# Designing a minibinder against a GntR family regulator

The target is a GntR family transcriptional regulator from unclassified Sagittula.

Target sequence: MTGSRKTACLEDLRMRILKLELAPGAELDETQVATAYGLSRTPLREVFQVLGGEGYLRLEHNRGARVAAMDLAALRCLLQTGPLLLATMARQAAEHRGEAALPPLRDAQAGFAAATEEGDAAAAALFNHSFHTQIACMASNPYLMPALRRLLIDHTRLTQGFFQPVKKKEKKQLRKVSQHHATLTDAITAQDAEAAVSTTLQNWDLFRERIEKLMTPEALPISVEAAAATA

Starting binder: MSEELKNKILELVDQLIEEVEKYPDSENLKYLSEQLKEFKEKVENNDDLSEDELKQFGRDAKGYLILVRLMIRVERPKRRRRRR

The predicted pose of the binder on its target:
């Protein structure tokens, strides 16, 4: 029964970190987490070791852990290196894909589309994470997987805000993301590595455009919406 | 020139702190508020900044703008009241 609680703890902590329910840089106390999940110290330490190795936690010398930071260094590295890693992932997934892995990829694609139509940004982020994780697995490259796993944690946490559309243009952009997911899935199915790379980079350009719009120096759209929320 | 850039950085950071503080119950935005306040002190207390250091602080401030605006988009749907 301890193994079942340990697995549930791992899955729940991953999900809470990806959904930003556990804040970047937050301290996790071993005793408090063990109590919350009904674990003794040894299985909890094993959970922390696994999550540390996966990049969800940074382990502390004093037997605590911190949720992976989402700071300027992480943002800069994602923007510089993300398109390279994601394009390489997509190319190798198309080259190496097995037919048995295609249905789970399509399920994640469909899940993202449904979540965005329902306005469920957290579910959309988790389906987007699952979609890219499945592609990373298809690449079948042990040298890439650790970097991709770490990158996808930050990618998921940073893109979550874009999956909650406020305006008609943003809803249109989400449909483009869904279209890119479908096109990328078709490219991988056809083993068309160049189309997989091209689609991945087109989707990255949408993310870059959204980032650039956030840097507008004029009045923050967020301030306008915050004021409107006082009704 | 260099004093103008420093002043613009500090103005942006003050605006970001003000925006973050509209969400006092958010642990995600509290995390960024602490980072912004530390960054503000670093910029204010450094009298001998080179041009390259000022340019880096400018890029850092833009990075904080991105992080704050992204996180506000995450946090805003979670509240019935958007103001404190």
């Amino acid at each position: 029964m301890t193994g079942s609680r340990k697995t549930a703890c791992l899955e729940d902590l991953r999900m809470r970190i990806l959904k930003l329910e556990l804040a970047p840089g937050a301290e996790l106390d071993e005793t408090q987490v063990a109590t919350a999940y009904g674990l003794s110290r040894t299985p909890l330490r094993e959970v922390f070791q696994v999550l540390g190795g996966e990049g969800y936690l940074r382990l502390e010398h004093n037997r605590g852990a911190r949720v992976a930071a989402m700071d300027l260094a992480a943002l800069r590295c994602l923007l510089q290196t993300g398109p390279l890693l994601l394009a390489t992932m997509a190319r190798q997934a198309a080259e190496h894909r097995g037919e048995a892995a295609l249905p789970p990829l399509r399920d994640a694609q469909a899940g993202f589309a449904a979540a965005t139509e329902e306005g469920d940004a957290a579910a959309a982020a988790l389906f987007n994470h699952s979609f890219h994780t499945q592609i990373a697995c298809m690449a079948s490259n042990p040298y890439l997987m650790p970097a991709l796993r770490r990158l996808l944690i930050d990618h998921t946490r940073l893109t979550q805000g874009f999956f909650q559309p406020v305006k008609k243009k943003e809803k249109k952009q989400l449909r483009k993301v869904s279209q890119h997911h479908a096109t990328l899935t078709d490219a991988i199915t056809a083993q068309d590595a160049e189309a997989a790379v091209s689609t991945t980079l087109q989707n990255w350009d949408l993310f870059r455009e959204r980032i650039e719009k956030l840097m507008t120096p004029e009045a923050l759209p967020i301030s306008v919406e915050a004021a409107a929320a006082t009704a | 020139m260099s004093e103008e850039l420093k002043n613009k950085i500090l103005e942006l950071v003050d605006q970001l702190i003000e925006e973050v503080e509209k969400y006092p119950d958010s642990e995600n935005l509290k995390y960024l508020s602490e980072q912004l306040k530390e960054f503000k002190e670093k910029v204010e207390n450094n009298d001998d900044l080179s041009e390259d250091e000022l340019k880096q602080f400018g890029r850092d401030a833009k990075g904080y703008l991105i992080l704050v605006r992204l996180m506000i988009r995450v946090e805003r749907p979670k509240r019935r009241r958007r103001r404190r």

All structures and binding outcomes here are computed predictions, not measurements.

## Trial 1: Lys8Gln, Ile72Val, Pro77Glu

Problem: Binder Pro77 rests against target Gln164, while Lys8 and Ile72 have no lasting target partner. Tighter or looser binding after these changes?

Solution: Looser, by prediction, so the starting design remains the template. Glu77 still meets target Gln164, but the binder shifts and its Arg81 pairs with target Asp120. These contacts do not explain the loss.

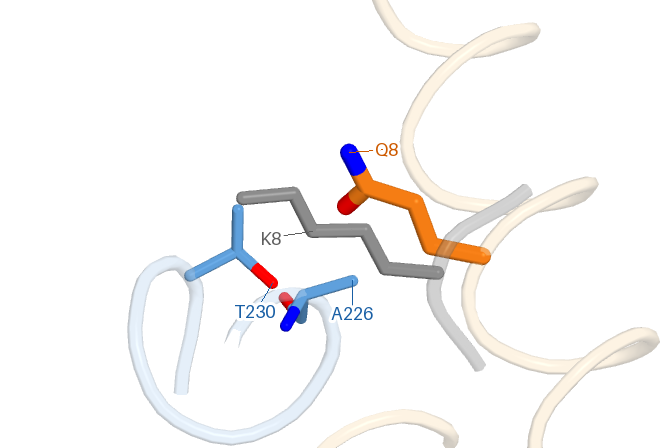
Lys8Gln with target Ala226 and Thr230, showing the old side chain in gray, the new in orange and target residues in blue. Dashes in these pictures mark polar contacts in a single prediction; some don't hold up in repeat predictions, and the text doesn't count them.

## Trial 2: Gly63Met

Problem: Gly63, in binder helix 3, grazes target Leu72 and Leu75. Would Gly63Met compromise the hold?

Solution: Unlikely; the predicted hold tightens, and this becomes the template. Met63 lies against target Leu72, Leu75 and Leu79, probably covering a hydrophobic patch that glycine, with no side chain, leaves open.

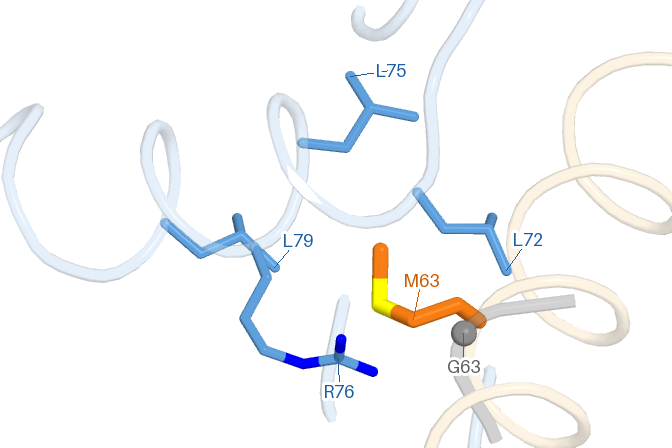
Gly63Met with target Leu72, Leu75, Arg76 and Leu79.

## Trial 3: Leu12Phe

Problem: Leu12, in binder helix 1, touches target Val224. Does Leu12Phe leave the target bound more firmly?

Solution: No, about as firmly in the model, and the template stays. Phe12 meets target Leu220 instead, apparently trading one hydrophobic contact for another.

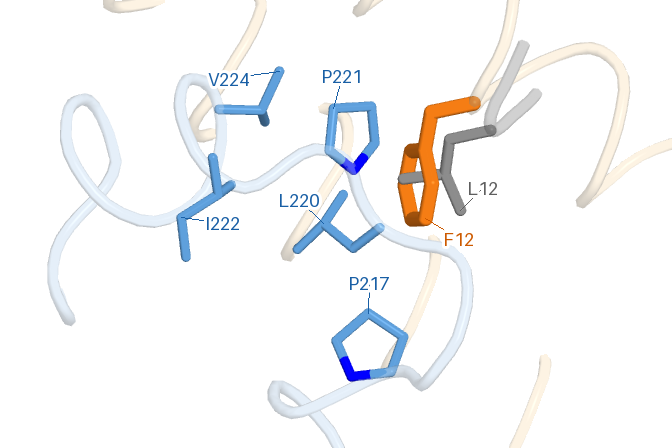
Leu12Phe with target Leu220, Ile222 and Val224.

## Trial 4: Lys62Glu, Met63Ala, Lys78Arg

Problem: Binder Lys62 touches target Met215, Met63 covers the target's leucine patch, and Lys78 brushes target Leu20. Will this variant bind worse?

Solution: Yes, far worse by prediction, so it is dropped. Arg78 gains hydrogen bonds to the target backbone, but Glu62 leaves target Met215 for Leu72, and Ala63 misses target Leu75 and Leu79. Uncovering that patch plausibly contributes, though no change is isolated.

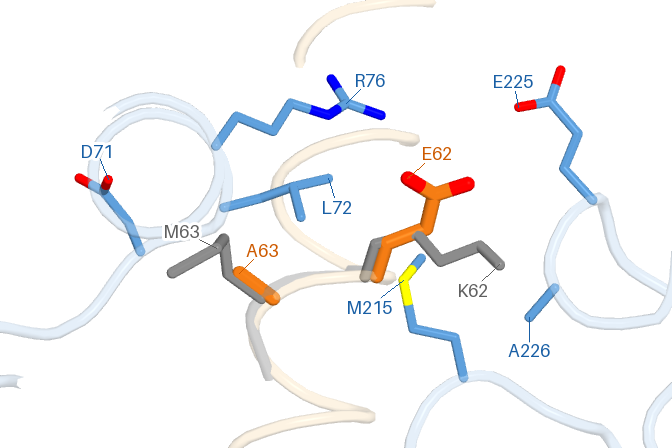
Lys62Glu and Met63Ala with target Asp71, Leu72 and Met215, the old binder overlaid on the new pose.

## Trial 5: Glu11Asp, Leu12Phe, Leu70Ile

Problem: Binder Glu11 and Leu12 touch target Ile222 and Val224, respectively. Leu70 sits among target Leu158, Gly161, Phe162 and Leu214. What is the impact of these changes?

Solution: Negligible, the model suggests, and the template stays. Asp11 loses its contact, Phe12 meets target Leu220, and Ile70 keeps all its partners except Gly161. Isoleucine seems to preserve the hydrophobic fit.

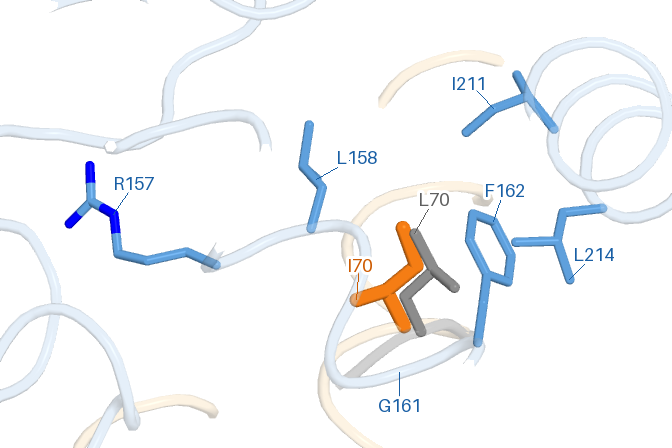
Leu70Ile with target Leu158, Gly161, Phe162 and Leu214.

## Trial 6: Lys55Arg

Problem: Lys55, in binder helix 3, makes no persistent target contact. Tighter or looser after Lys55Arg?

Solution: Neither, really, in the prediction, so the template is unchanged. Arg55 also finds no partner, which probably explains why swapping positive side chains matters little.

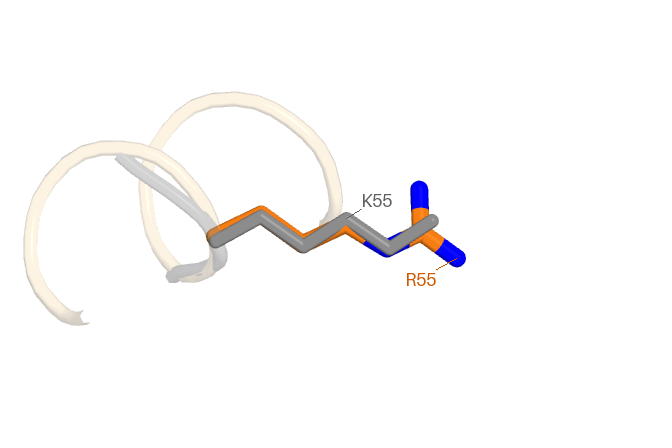
Lys55Arg, with no target residue near enough to draw.

## Trial 7: Asn28Trp

Problem: Asn28, in binder helix 2, hydrogen-bonds to the backbone of target Leu20 and touches Ala23. Would Asn28Trp compromise the hold?

Solution: Yes, the predicted hold weakens greatly, and Asn28 stays. Trp28 leans on target Pro24 and Met70, but the hydrogen bond disappears, as does the one from binder Tyr31 to target Met70. The bulky ring probably disturbs both polar anchors.

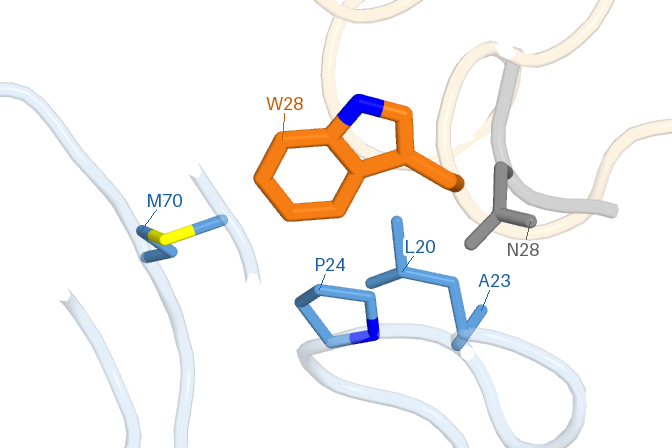
Asn28Trp with target Leu20, Ala23, Pro24 and Met70.

## Trial 8: Gln35Lys, Lys55Arg, Ile66Ala

Problem: Ile66, in binder helix 3, contacts target Ile211, Leu214 and Met215. Gln35 and Lys55 lack regular partners. Do these changes leave the target bound more firmly?

Solution: Yes, more firmly by prediction, and all three enter the template. Lys35 and Arg55 remain unengaged. Ala66 keeps target Leu214 and Met215, while binder Met63 gains target Met215 and binder Leu65 gains target Pro217. Alanine may let the helix settle better, but its contribution is not isolated.

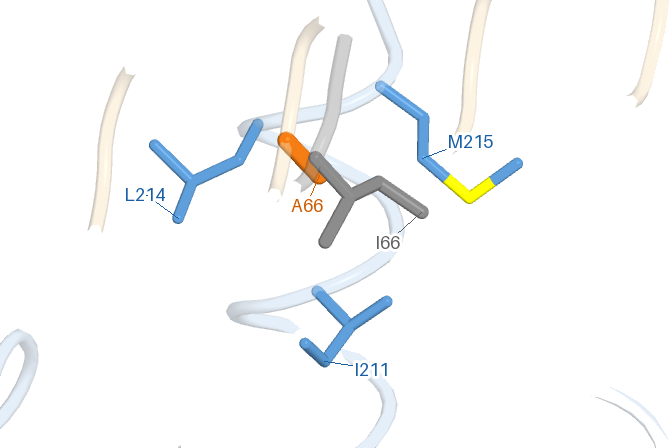
Ile66Ala with target Ile211, Leu214 and Met215.

## Trial 9: Leu16His, Ala66Ser, Val74Gln

Problem: Binder Ala66 touches target Leu214 and Met215, Val74 touches target Leu20 and Gln160, and Leu16 has no lasting target contact. Will this variant bind worse?

Solution: Yes, it is predicted to bind far worse and is discarded. Its placement is too uncertain to assign contacts. Polar groups may suit the hydrophobic surfaces poorly, or His16 may unsettle the binder's fold.

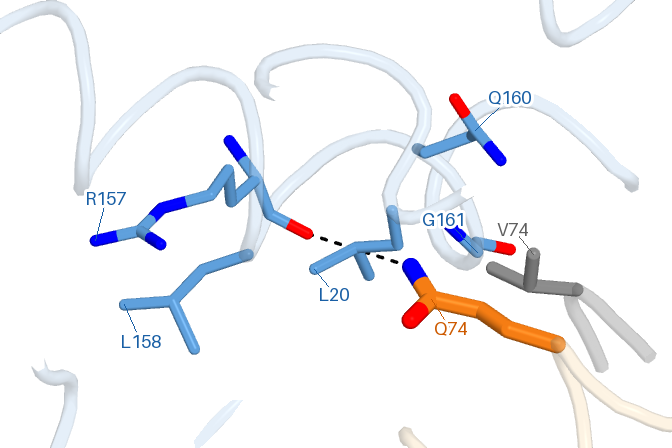
Val74Gln with target Leu20, Gln160 and Gly161.

## Trial 10: Leu12Phe, Lys35Asn, Pro77Arg

Problem: Binder Pro77 touches target Gln164, while Leu12 and Lys35 have no regular partner in this template. How do these changes affect binding?

Solution: Negligibly, by prediction, so none is kept. Phe12 reaches target Ile222 and Asn35 grazes target Met70. Arg77 hydrogen-bonds to target Gln160 and adds contacts with Ala121 and Ala122. The cost of ordering and dehydrating arginine may offset these gains.

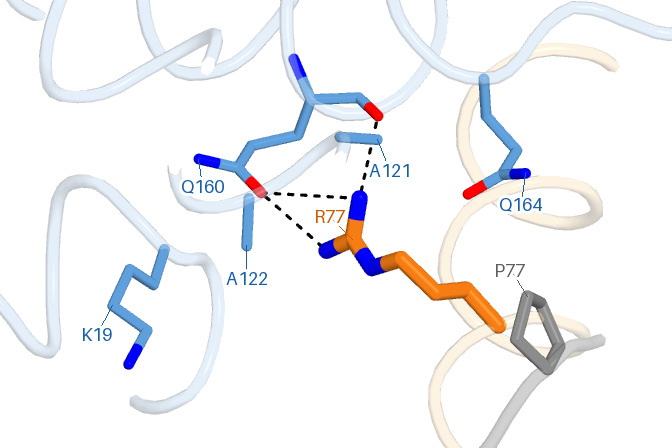
Pro77Arg with target Ala121, Ala122, Gln160 and Gln164.

## Trial 11: Tyr64His, Leu67Tyr, Leu70Glu

Problem: Binder Tyr64 touches target Leu72, Leu67 touches target Leu75, and Leu70 occupies the site around target Phe162. Tighter or looser after these changes?

Solution: Looser in the model, and the template stays. His64 keeps its partner, while Tyr67 moves to target Met70 and Leu158. Glu70 forms a salt bridge with target Arg210 and hydrogen bonds to the backbone of Gly161 and Phe162. These may not repay the cost of placing a charge among hydrophobic residues, although the other changes could also matter.

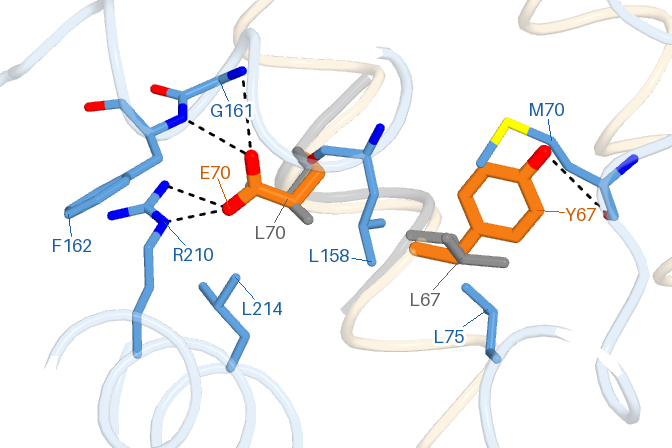
Leu70Glu and Leu67Tyr with target Met70, Leu75, Phe162 and Arg210.

## Trial 12: Leu65Pro, Met71Leu, Arg73Asn

Problem: Binder Leu65 contacts target Met215 and Pro217, Met71 contacts target Leu20, and Arg73 forms a salt bridge with target Glu170. Would these changes compromise the hold?

Solution: Yes, severely by prediction, so they are dropped. Pro65 and Leu71 only skim the target, and Asn73 touches target Gln164 with no salt bridge. Proline may also distort helix 3, leaving several possible causes.

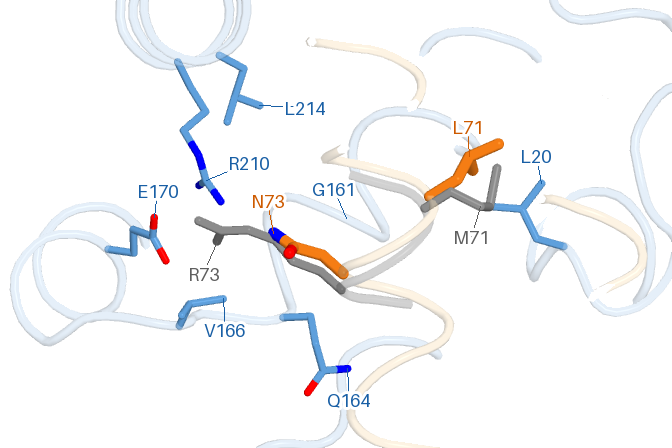
Arg73Asn and Met71Leu with target Leu20, Gln164 and Glu170.

## Trial 13: Leu16Tyr, Ala66Gln, Leu67Glu

Problem: Binder Ala66 faces target Leu214 and Met215, Leu67 faces target Leu75, and Leu16 lacks a steady target partner. Is the target held more firmly after these changes?

Solution: No, much less firmly in the prediction, and the template stays. No reliable binding arrangement emerges. Polar side chains facing hydrophobic ones are a plausible cause, though Tyr16 could contribute.

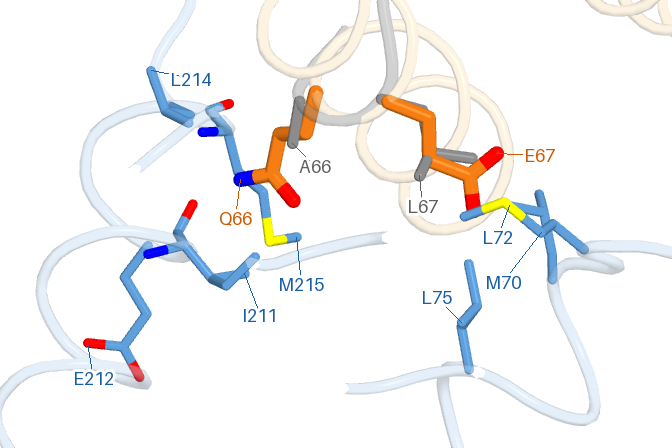
Ala66Gln and Leu67Glu with target Leu75, Leu214 and Met215, the variant overlaid on the earlier design's pose.

## Trial 14: Gln15Glu, Tyr31Phe, Gln56Glu

Problem: Tyr31, in binder helix 2, lies on target Pro24, Gly25 and Ala69 and hydrogen-bonds to the backbone of Met70. Binder Gln15 and Gln56 brush target Leu220 and Arg76, respectively. Will this variant bind worse?

Solution: Yes, worse in the model, so it is set aside. Both glutamates remain peripheral. Phe31 keeps the ring contacts but loses the hydrogen bond, suggesting, without proving, that the hydroxyl matters.

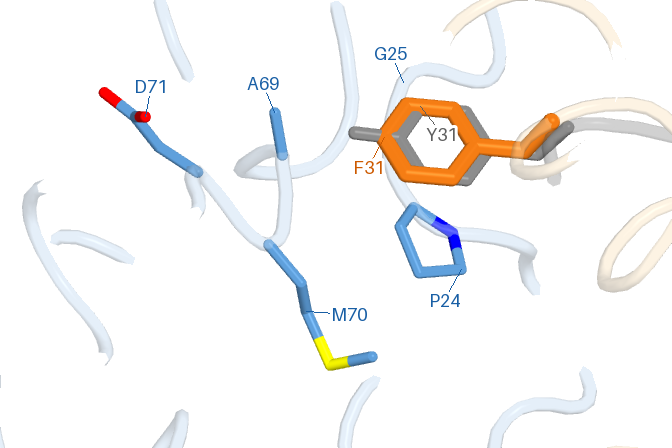
Tyr31Phe with target Pro24, Gly25, Ala69 and Met70.

## Trial 15: Lys62Met, Met63Phe, Val74Ser

Problem: Binder Lys62 touches target Met215, Met63 touches target Leu72 and Met215, and Val74 touches target Leu20 and Gln160. What is the impact of these changes?

Solution: Negative, by prediction, and none is kept. Met62 adds target Pro217, and Phe63 spreads across the leucine patch. Ser74 trades valine's contacts for a hydrogen bond to the backbone of target Gly161. That lost packing may outweigh the gains, or the rigid ring may fit less well than methionine.

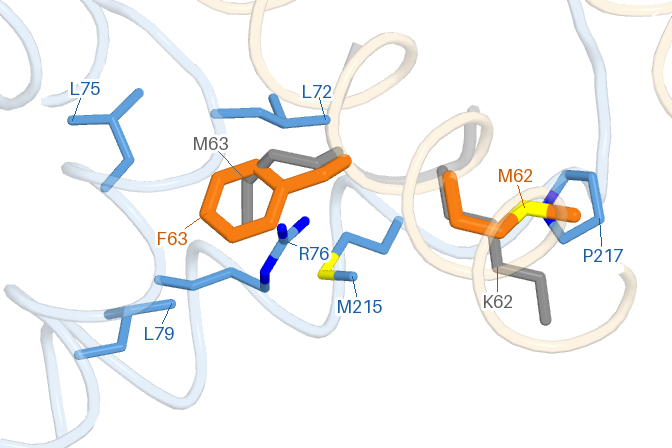
Met63Phe and Lys62Met with target Leu72, Leu75, Leu79, Met215 and Pro217.

## Trial 16: Asp60Glu, Leu65Lys, Val74Ala

Problem: Binder Asp60 touches target Leu72 and pairs with Arg76. Binder Leu65 meets target Met215 and Pro217, and binder Val74 meets target Leu20 and Gln160. Tighter or looser after these changes?

Solution: Looser, as computed, and the template stays. Glu60 preserves both interactions, but Lys65 makes only glancing contacts and Ala74 loses target Leu20. Reduced hydrophobic packing is a likely reason.

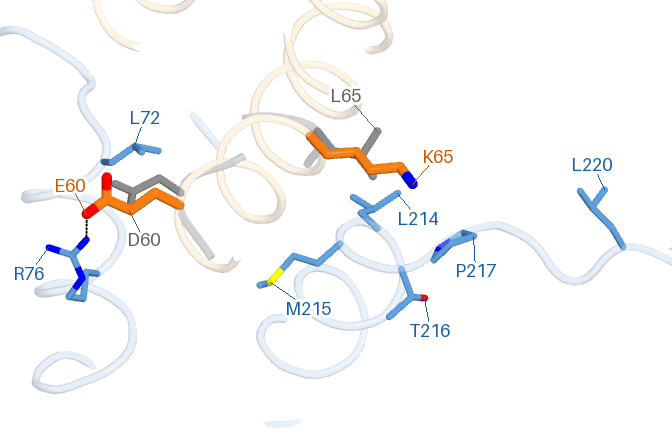
Leu65Lys and Asp60Glu with target Leu72, Arg76, Met215 and Pro217.

## What this target wants from a binder

The best design carries Gln35Lys, Lys55Arg, Gly63Met and Ile66Ala. Its interface is confidently modelled, and it is predicted to bind far better than the starting design.

Final binder: MSEELKNKILELVDQLIEEVEKYPDSENLKYLSEKLKEFKEKVENNDDLSEDELRQFGRDAKMYLALVRLMIRVERPKRRRRRR

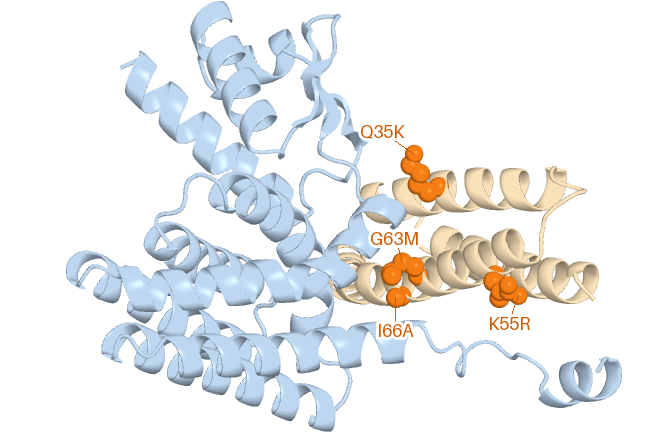
The final complex, with the target pale blue, the binder pale orange and side chains that differ from the start as orange spheres.

The predictions favor a largely hydrophobic face on binder helix 3. Methionine at 63, beside target Leu72, is the only gain traced to a single change. Combined changes suggest a small nonpolar residue at 66, leucine or isoleucine at 70, and hydrophobic side chains at 65, 67, 71 and 74. Around that face, the favored design keeps binder Asn28 and Tyr31 hydrogen-bonded to the target backbone, and binder Asp60 and Arg73 paired with target Arg76 and Glu170.

The predictions disfavor tryptophan at 28 and, with less certain attribution, losing the Tyr31 hydroxyl, shrinking Met63, or putting proline or polar residues into the hydrophobic face. Extra contacts alone do not guarantee tighter predicted binding.